User: What chemical problem does a binder face on this NIPSNAP domain-containing protein from Flavobacteriales?

Model: The site mixes strands, helices and loops, with greasy side chains close to charged ones. A binder has to cover nonpolar surface without stranding polar groups away from water. All structures and binding effects here are computed, not measured.

User: The target sequence is: MKRIQLIYLLFIILFASCSNPPESNQFTSSKEVYEMRVYYTFDGKFNDIISRFENHTIHLFEKHGFTNVGYWTTTKRDSTSFADKFVFQNNGRDALVYIVSFKDMESRDASWDNFINDPEWIEVFETSRLNGPNS

The starting minibinder is: QKNPNADVPAVLKPIKKAAKVVLELQENFEPVSPLGSKKLQALLLEAAANAGEDDDDEEFEFLDDDDDIA

Backbone model:
């Protein structure tokens, strides 16, 4: 190992900036953002919001750089699952729960802004609320 | 309620919390749309690897102010 260590040290000088730490050592590559949203629905509106997501919102999220992680309903939610202190206000209402992710917070902000201002989304949103809000 | 993100723990901490939440949702609630599940599967694997680990932080930032954004 003595002679190999000497040769290895010489190559490390040429190589040290990118060989061992593949990350930028500023931990910027670990900025992934997960966002959870809970949409408690008004009585009679649960199927409307689910349909909006399945037919429009999920696809529009992909168009604008969201990563769709998962979508769930709480129509049969045990109030003891993961407590209301960090996820839900358990009031017996039906809810849509979903998780999306982004590379970083800047990407998250840009993706939401682009999505909200997309004319395709604006039409979907206005149309789905013609009989009042869903949530 | 901001986590000081001076180093990696704050970012990794959100992924561990997201994995735990995803596992609970997957086990207890009805999936609406089983999308392509590579990210979901990655989170479920992460949750299994961290089973029993206590995560007492509430660093998963919830934006509950605007339910109409999507």
């Amino acid at each position: 190992m003595k002679r190999i260590q000497l040769i290895y040290l010489l190559f490390i000088i040429l190589f040290a900036s990118c060989s061992n730490p593949p990350e930028s050592n500023q931990f910027t590559s670990s900025k992934e953002v997960y966002e959870m949203r809970v949409y408690y629905t008004f009585d009679g509106k649960f199927n409307d919001i689910i349909s909006r997501f399945e037919n429009h919102t999920i696809h529009l999220f992909e168009k604008h750089g969201f990563t769709n992680v998962g979508y769930w309903t709480t129509t049969k939610r045990d109030s003891t699952s993961f407590a209301d202190k960090f996820v839900f206000q358990n009031n017996g209402r039906d809810a849509l729960v979903y998780i999306v992710s982004f590379k970083d917070m800047e990407s998250r902000d840009a993706s939401w802004d682009n999505f909200i201002n997309d004319p395709e989304w604006i039409e979907v949103f206005e149309t789905s609320r013609l009989n009042g809000p869903n949530s | 309620q901001k986590n000081p993100n001076a180093d990696v723990p704050a970012v990794l901490k959100p992924i561990k919390k997201a994995a735990k939440v995803v596992l609970e949702l997957q086990e207890n609630f009805e999936p609406v749309s089983p999308l392509g599940s590579k990210k979901l599967q990655a989170l479920l694997l992460e949750a299994a690897a961290n089973a029993g680990e206590d995560d007492d932080d509430e660093e998963f930032e919830f934006l509950d102010d605007d339910d109409d954004i999507a």

Each step mutates the running best. Is the binder's L25→I/A70→W favourable or unfavourable for binding?

Model: Unfavourable, by prediction. In the first helix, I25 keeps target W72, F82 and I99 but loses V97. Terminal A70 hydrogen-bonds through its backbone to target Y39 and R52; tryptophan loses those bonds, along with target F61 and W112. It may be too bulky, though either mutation could be responsible.

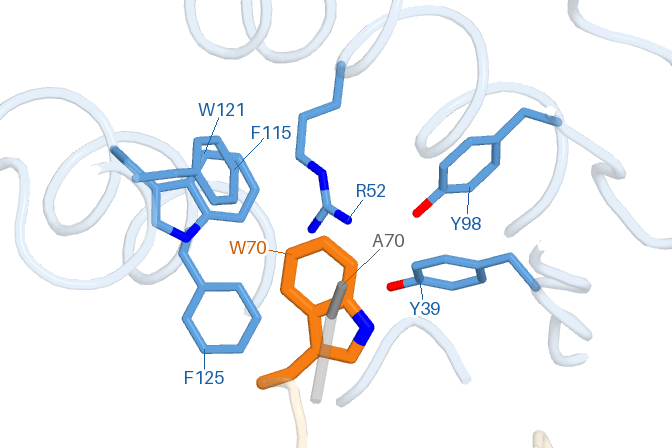
A70→W near target Y39, R52 and F115, with the old side chain gray, the new one orange and target residues blue. The close-ups each come from a single predicted structure, whose polar contacts are dashed; only those that persist from model to model count as bonds in the text.

User: Does K2→R/A6→K/A10→V weaken binding?

Model: No, predicted binding looks unaffected. Loop positions 2 and 6 have no lasting contact before or after. In the binder's strand, V10 gains backbone pairing and side-chain contact with target M36, while binder F62 leaves target M36 and F86. The start remains the running best.

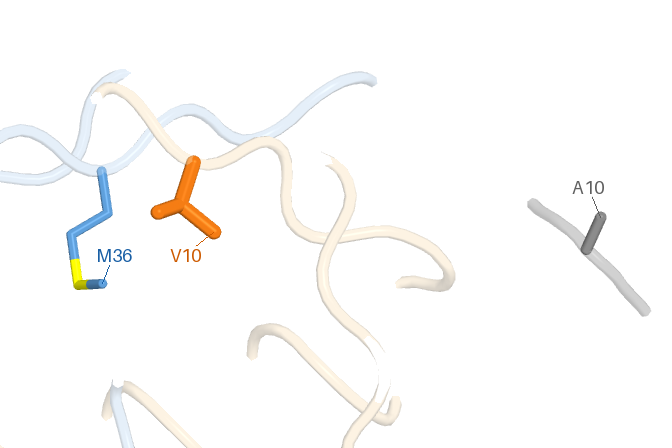
A10→V beside target M36.

User: What is your best estimate for K17→Y/E30→V: does it strengthen, weaken or preserve binding?

Model: It preserves it, by this estimate. Helix position 17 goes from no contact to grazing target A83 and K85. Loop residue 30 keeps its backbone hydrogen bond to target T73, which either side chain allows, and valine adds contact there. Neither is kept.

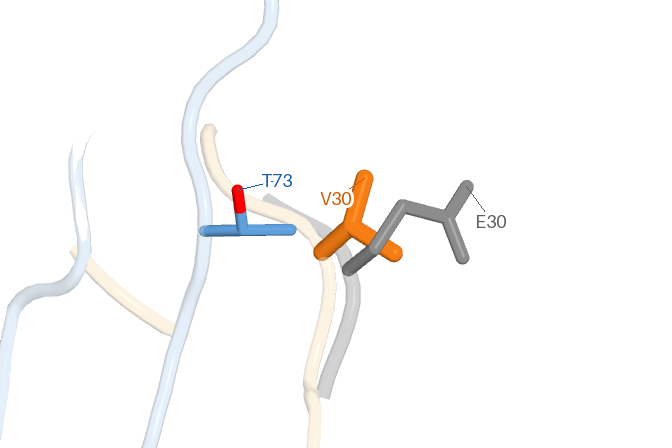
E30→V beside target T73.

User: Sort L35→Y/D67→W: stronger binder, weaker binder or no change?

Model: No change is predicted. Loop residue 35 trades target Y71 for I58, while tail residue 67 leaves target Y39 and only brushes S135. The larger rings seem to move contacts without burying much more.

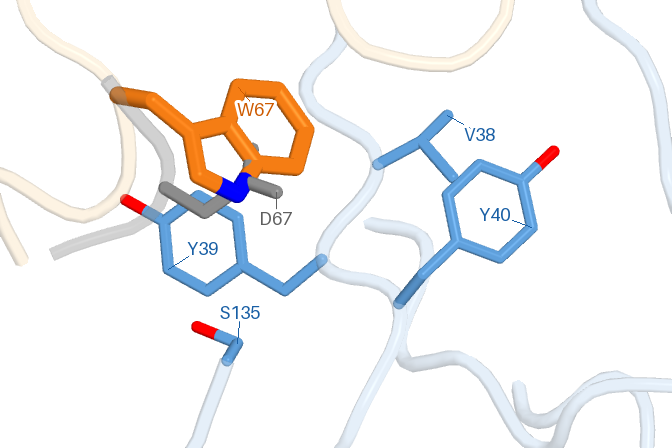
D67→W near target Y39 and S135.

User: Does A18→G/K39→E improve binding?

Model: No, predicted binding is far worse, and the binder cannot be placed reliably. A18 rests against target Y34. K39, in the second helix, lies along target Y34, T67 and V69 and forms a salt bridge with E32. Glycine may loosen the first helix, and glutamate would face a like charge, but their effects cannot be separated.

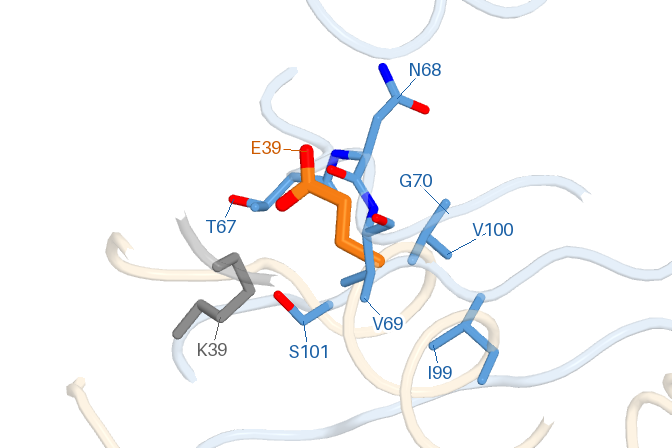
K39→E overlaid with target T67, V69 and I99.

User: Should D7→W/Q26→L bind worse than the running best?

Model: Yes, it is expected to. Loop position 7, previously free, now meets target Y39, Y40 and S135. Helix residue 26 still touches target W72, but leucine cannot make glutamine's hydrogen bond. That loss may outweigh the added surface, although the pose also shifts.

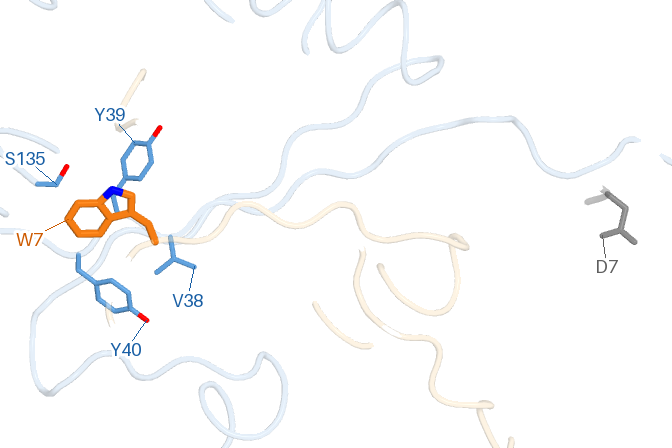
D7→W near target Y39, Y40 and S135.

User: Is K2→R alone favourable or unfavourable?

Model: Neither; it looks neutral in the prediction. Both side chains are positive, and neither holds onto the target.

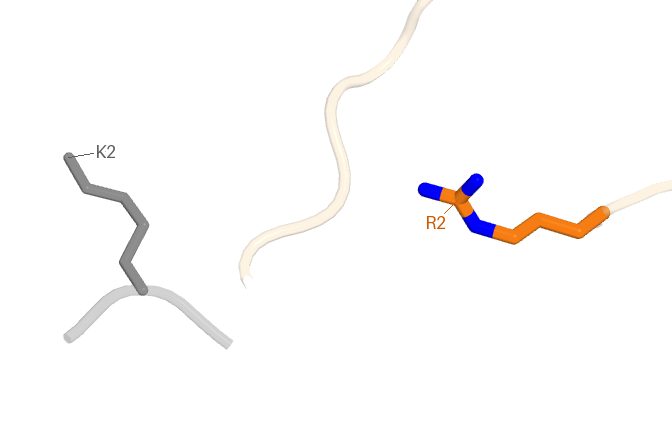
K2→R, with no target residue close enough to draw.

User: Does D7→N/V8→A/A10→V weaken binding?

Model: No, it is predicted to strengthen it, and this becomes the running best. Previously none of these positions holds the target. Now V10 pairs with target M36 and leans against its side chain, N7 skims target V38 and Y40, and A8 stays free. A10→V also appears in a neutral step, so it cannot take the credit alone.

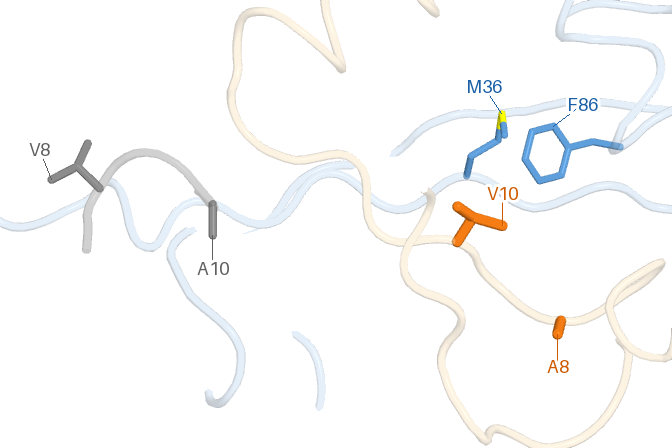
A10→V and V8→A with target M36 and F86.

User: Would D67→Y strengthen, weaken or preserve binding?

Model: It is estimated to preserve it. The aspartate only grazes target R37, whereas tyrosine reaches target W112 and I116. Binder I69 meanwhile loses target R37 and W112, so the changes may cancel. D67 stays.

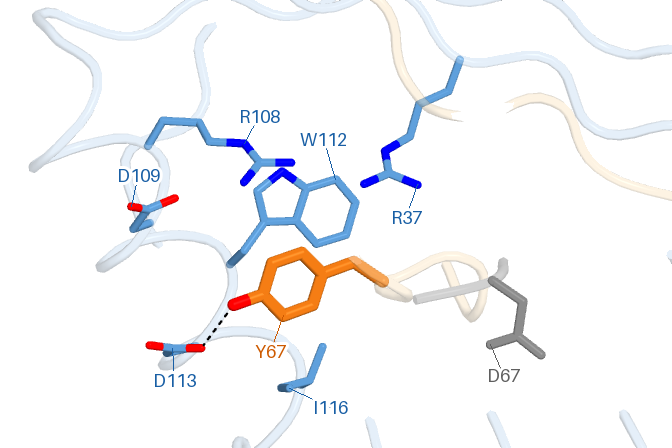
D67→Y near target R37, W112 and I116.

User: Which bin does S33→I/D68→E belong in: stronger, weaker or no change?

Model: Stronger, by prediction, and both mutations carry forward. Loop residue 33 goes from no contact to nestling among target I50, E54, I58 and Y71, a largely greasy patch that suits isoleucine. Tail residue 68 keeps target Y39 and adds salt bridges to R52 and R129 and hydrogen bonds to S135, plausibly through glutamate's longer reach. Either or both could drive the gain.

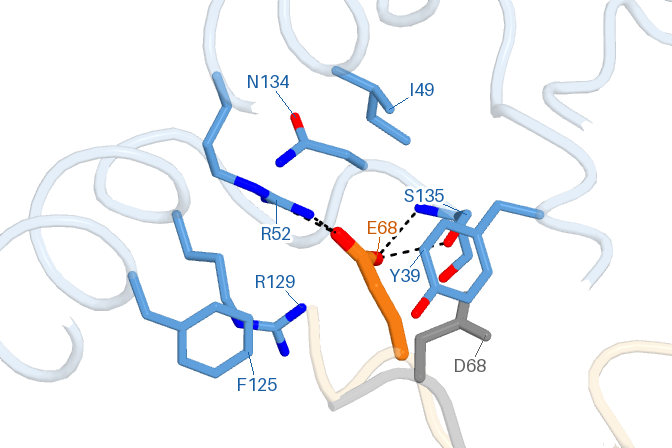
D68→E among target Y39, R52, R129 and S135.

User: Does P9→T improve binding?

Model: Yes, in the model, making it the running best. This strand position keeps its contacts with target E35 and R37 and adds a hydrogen bond to R37. Binder A8 now pairs with the backbone of target V38, and N7 bonds to that of Y40. Threonine favours strands and restores the backbone NH that proline lacks, which probably helps this segment align.

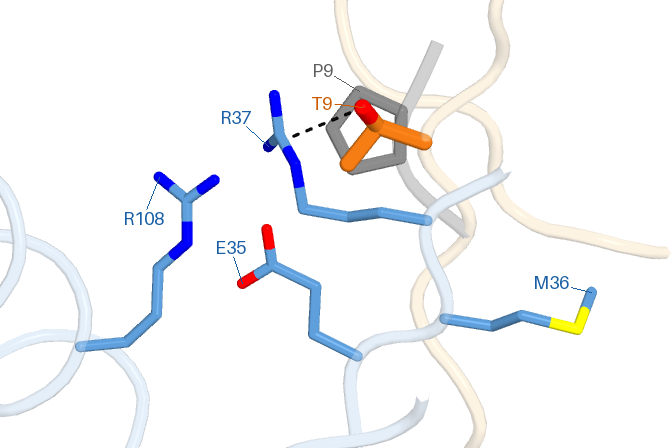
P9→T beside target E35 and R37.

User: Should the L25→E variant bind worse?

Model: Yes, far worse in the prediction. L25 sits against target W72, V97 and I99, and glutamate holds none of them. The bond from binder Q26 to target W72 goes too. Burying a charge on this nonpolar patch is probably too costly.

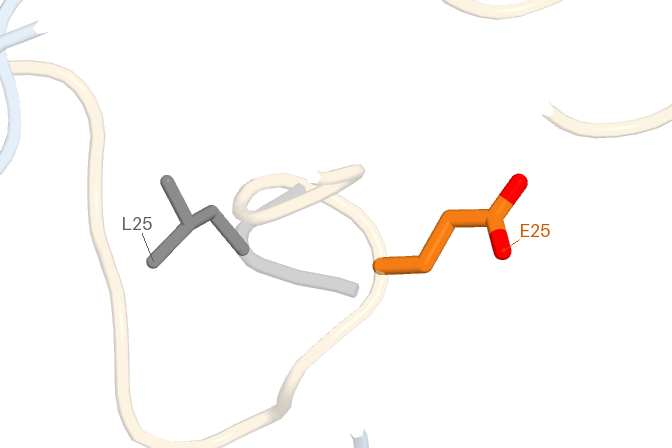
L25→E, with no target residue close enough to draw.

User: Is P14→G favourable or unfavourable?

Model: It is computed to be neutral. This loop position gains a backbone hydrogen bond to target E32 where proline has no contact, but binder I15 loses target Y34. Added flexibility may also offset the bond. P14 stays.

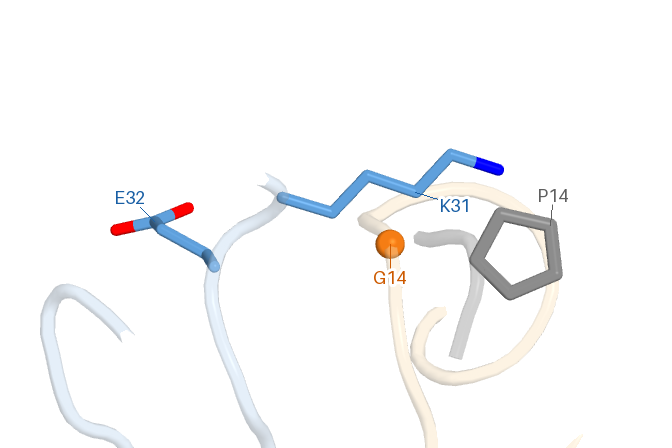
P14→G near target K31 and E32.

User: Does A18→G/L25→F/Q26→R weaken binding?

Model: Yes, the predicted loss is large, with no trustworthy bound arrangement. These first-helix positions normally engage target Y34, the W72/V97/I99 patch and W72, respectively. Phenylalanine may crowd the patch, and arginine may not replace glutamine's bond. A18→G features in both steps that lose the pose, making it suspect, but it is never tested alone.

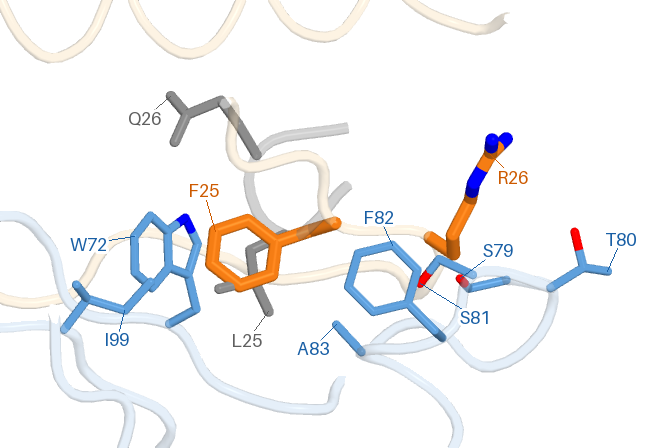
L25→F and Q26→R overlaid with target W72, F82 and I99.

User: What is your estimate for A8→S/E58→D?

Model: Binding is preserved, by this estimate. Serine keeps the backbone pairing with target V38 but loses alanine's side-chain contact, suggesting the backbone matters more here. Loop position 58 is free with either acid. Neither is kept.

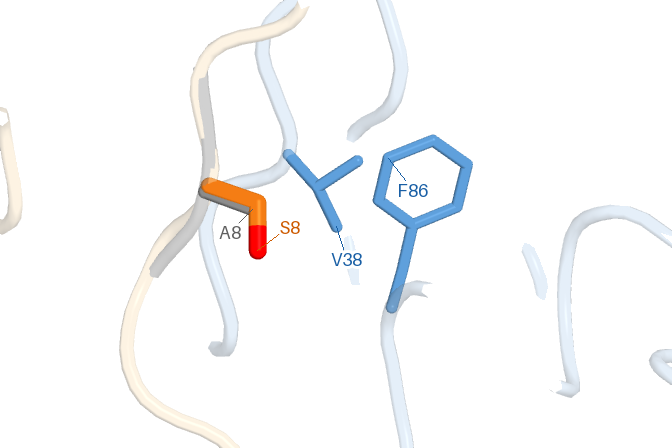
A8→S near target V38 and F86.

User: How would you sort V10→P/D66→Q?

Model: As a predicted weaker binder. P10 touches target E35 but gives up M36 and F86, and the backbone bonds from binder N7 and A8 disappear. Tail residue 66 goes from grazing target R37 to resting on it and bonding with V38. Proline's missing NH plausibly breaks the strand pairing, beyond what Q66 can repay.

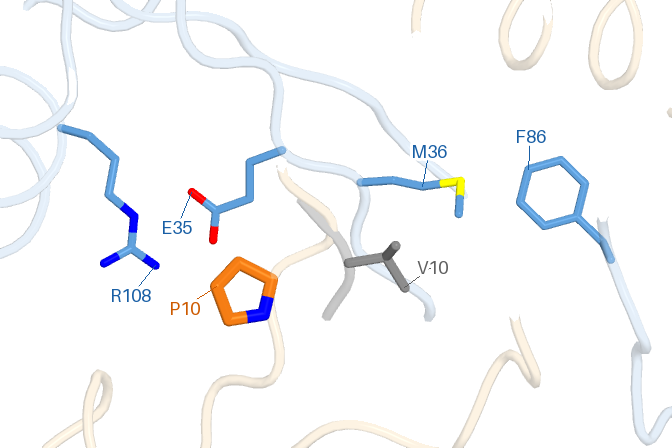
V10→P near target E35, M36 and F86.

User: Does N3→T/V10→R/L63→Q improve binding?

Model: No, it makes predicted binding worse. R10 keeps the pairing with target M36 but trades F86 for V87. Loop residue 63 loses a faint touch with target R108, and position 3 stays free. A charge may suit this greasy spot less than valine, though that mutation is not isolated.

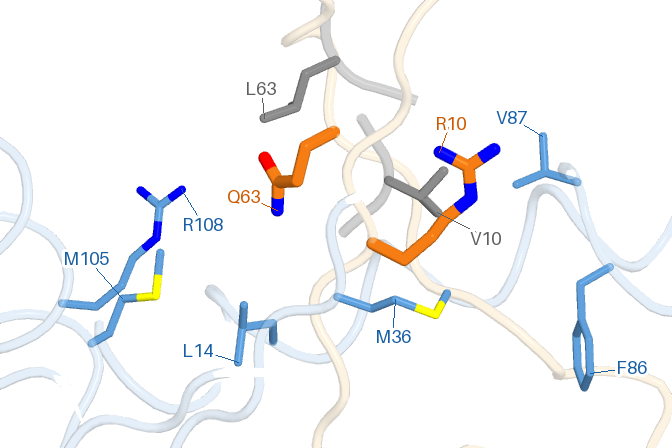
V10→R and L63→Q with target M36, F86, V87 and R108.

User: Which design is best overall, and what does this target want?

Model: The best carries D7→N/V8→A/P9→T/A10→V/S33→I/D68→E. It is predicted to bind far better than the start, with a confidently modelled interface.

Its sequence is: QKNPNANATVVLKPIKKAAKVVLELQENFEPVIPLGSKKLQALLLEAAANAGEDDDDEEFEFLDDDDEIA

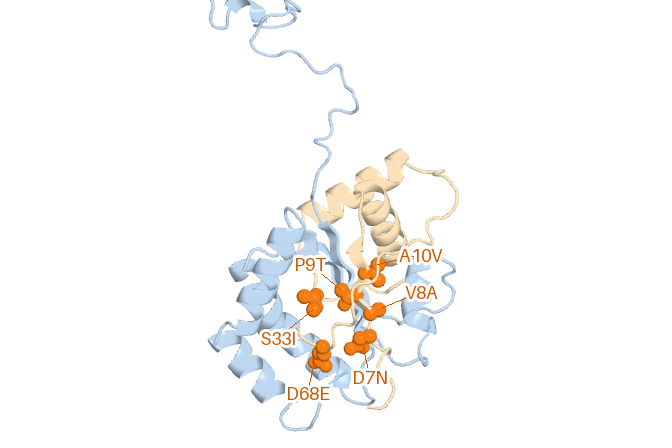
The final complex, with the target pale blue, the binder pale orange and side chains that differ from the start as orange spheres.

The predictions favour a binder strand at positions 8 to 12 paired with target Y34, M36 and V38, with threonine at 9 bonding to target R37 and valine at 10 covering target M36 and F86. They favour leucine at 25 against target W72, V97 and I99. These two regions hold the clearest evidence, from single mutations at 9 and 25.

Combined mutations suggest isoleucine at 33 for the patch around target I58 and Y71, and glutamate at 68 for target R52 and R129. They also support keeping binder A18 against target Y34, Q26 bonded to target W72, K39 paired with target E32, and a small residue at 70.

The predictions argue against charge at 25 and proline at 9, and less certainly against proline or arginine at 10 and glycine at 18. Aromatic rings at 67 and similar-residue swaps at the free positions 2 and 58 bring no predicted gain.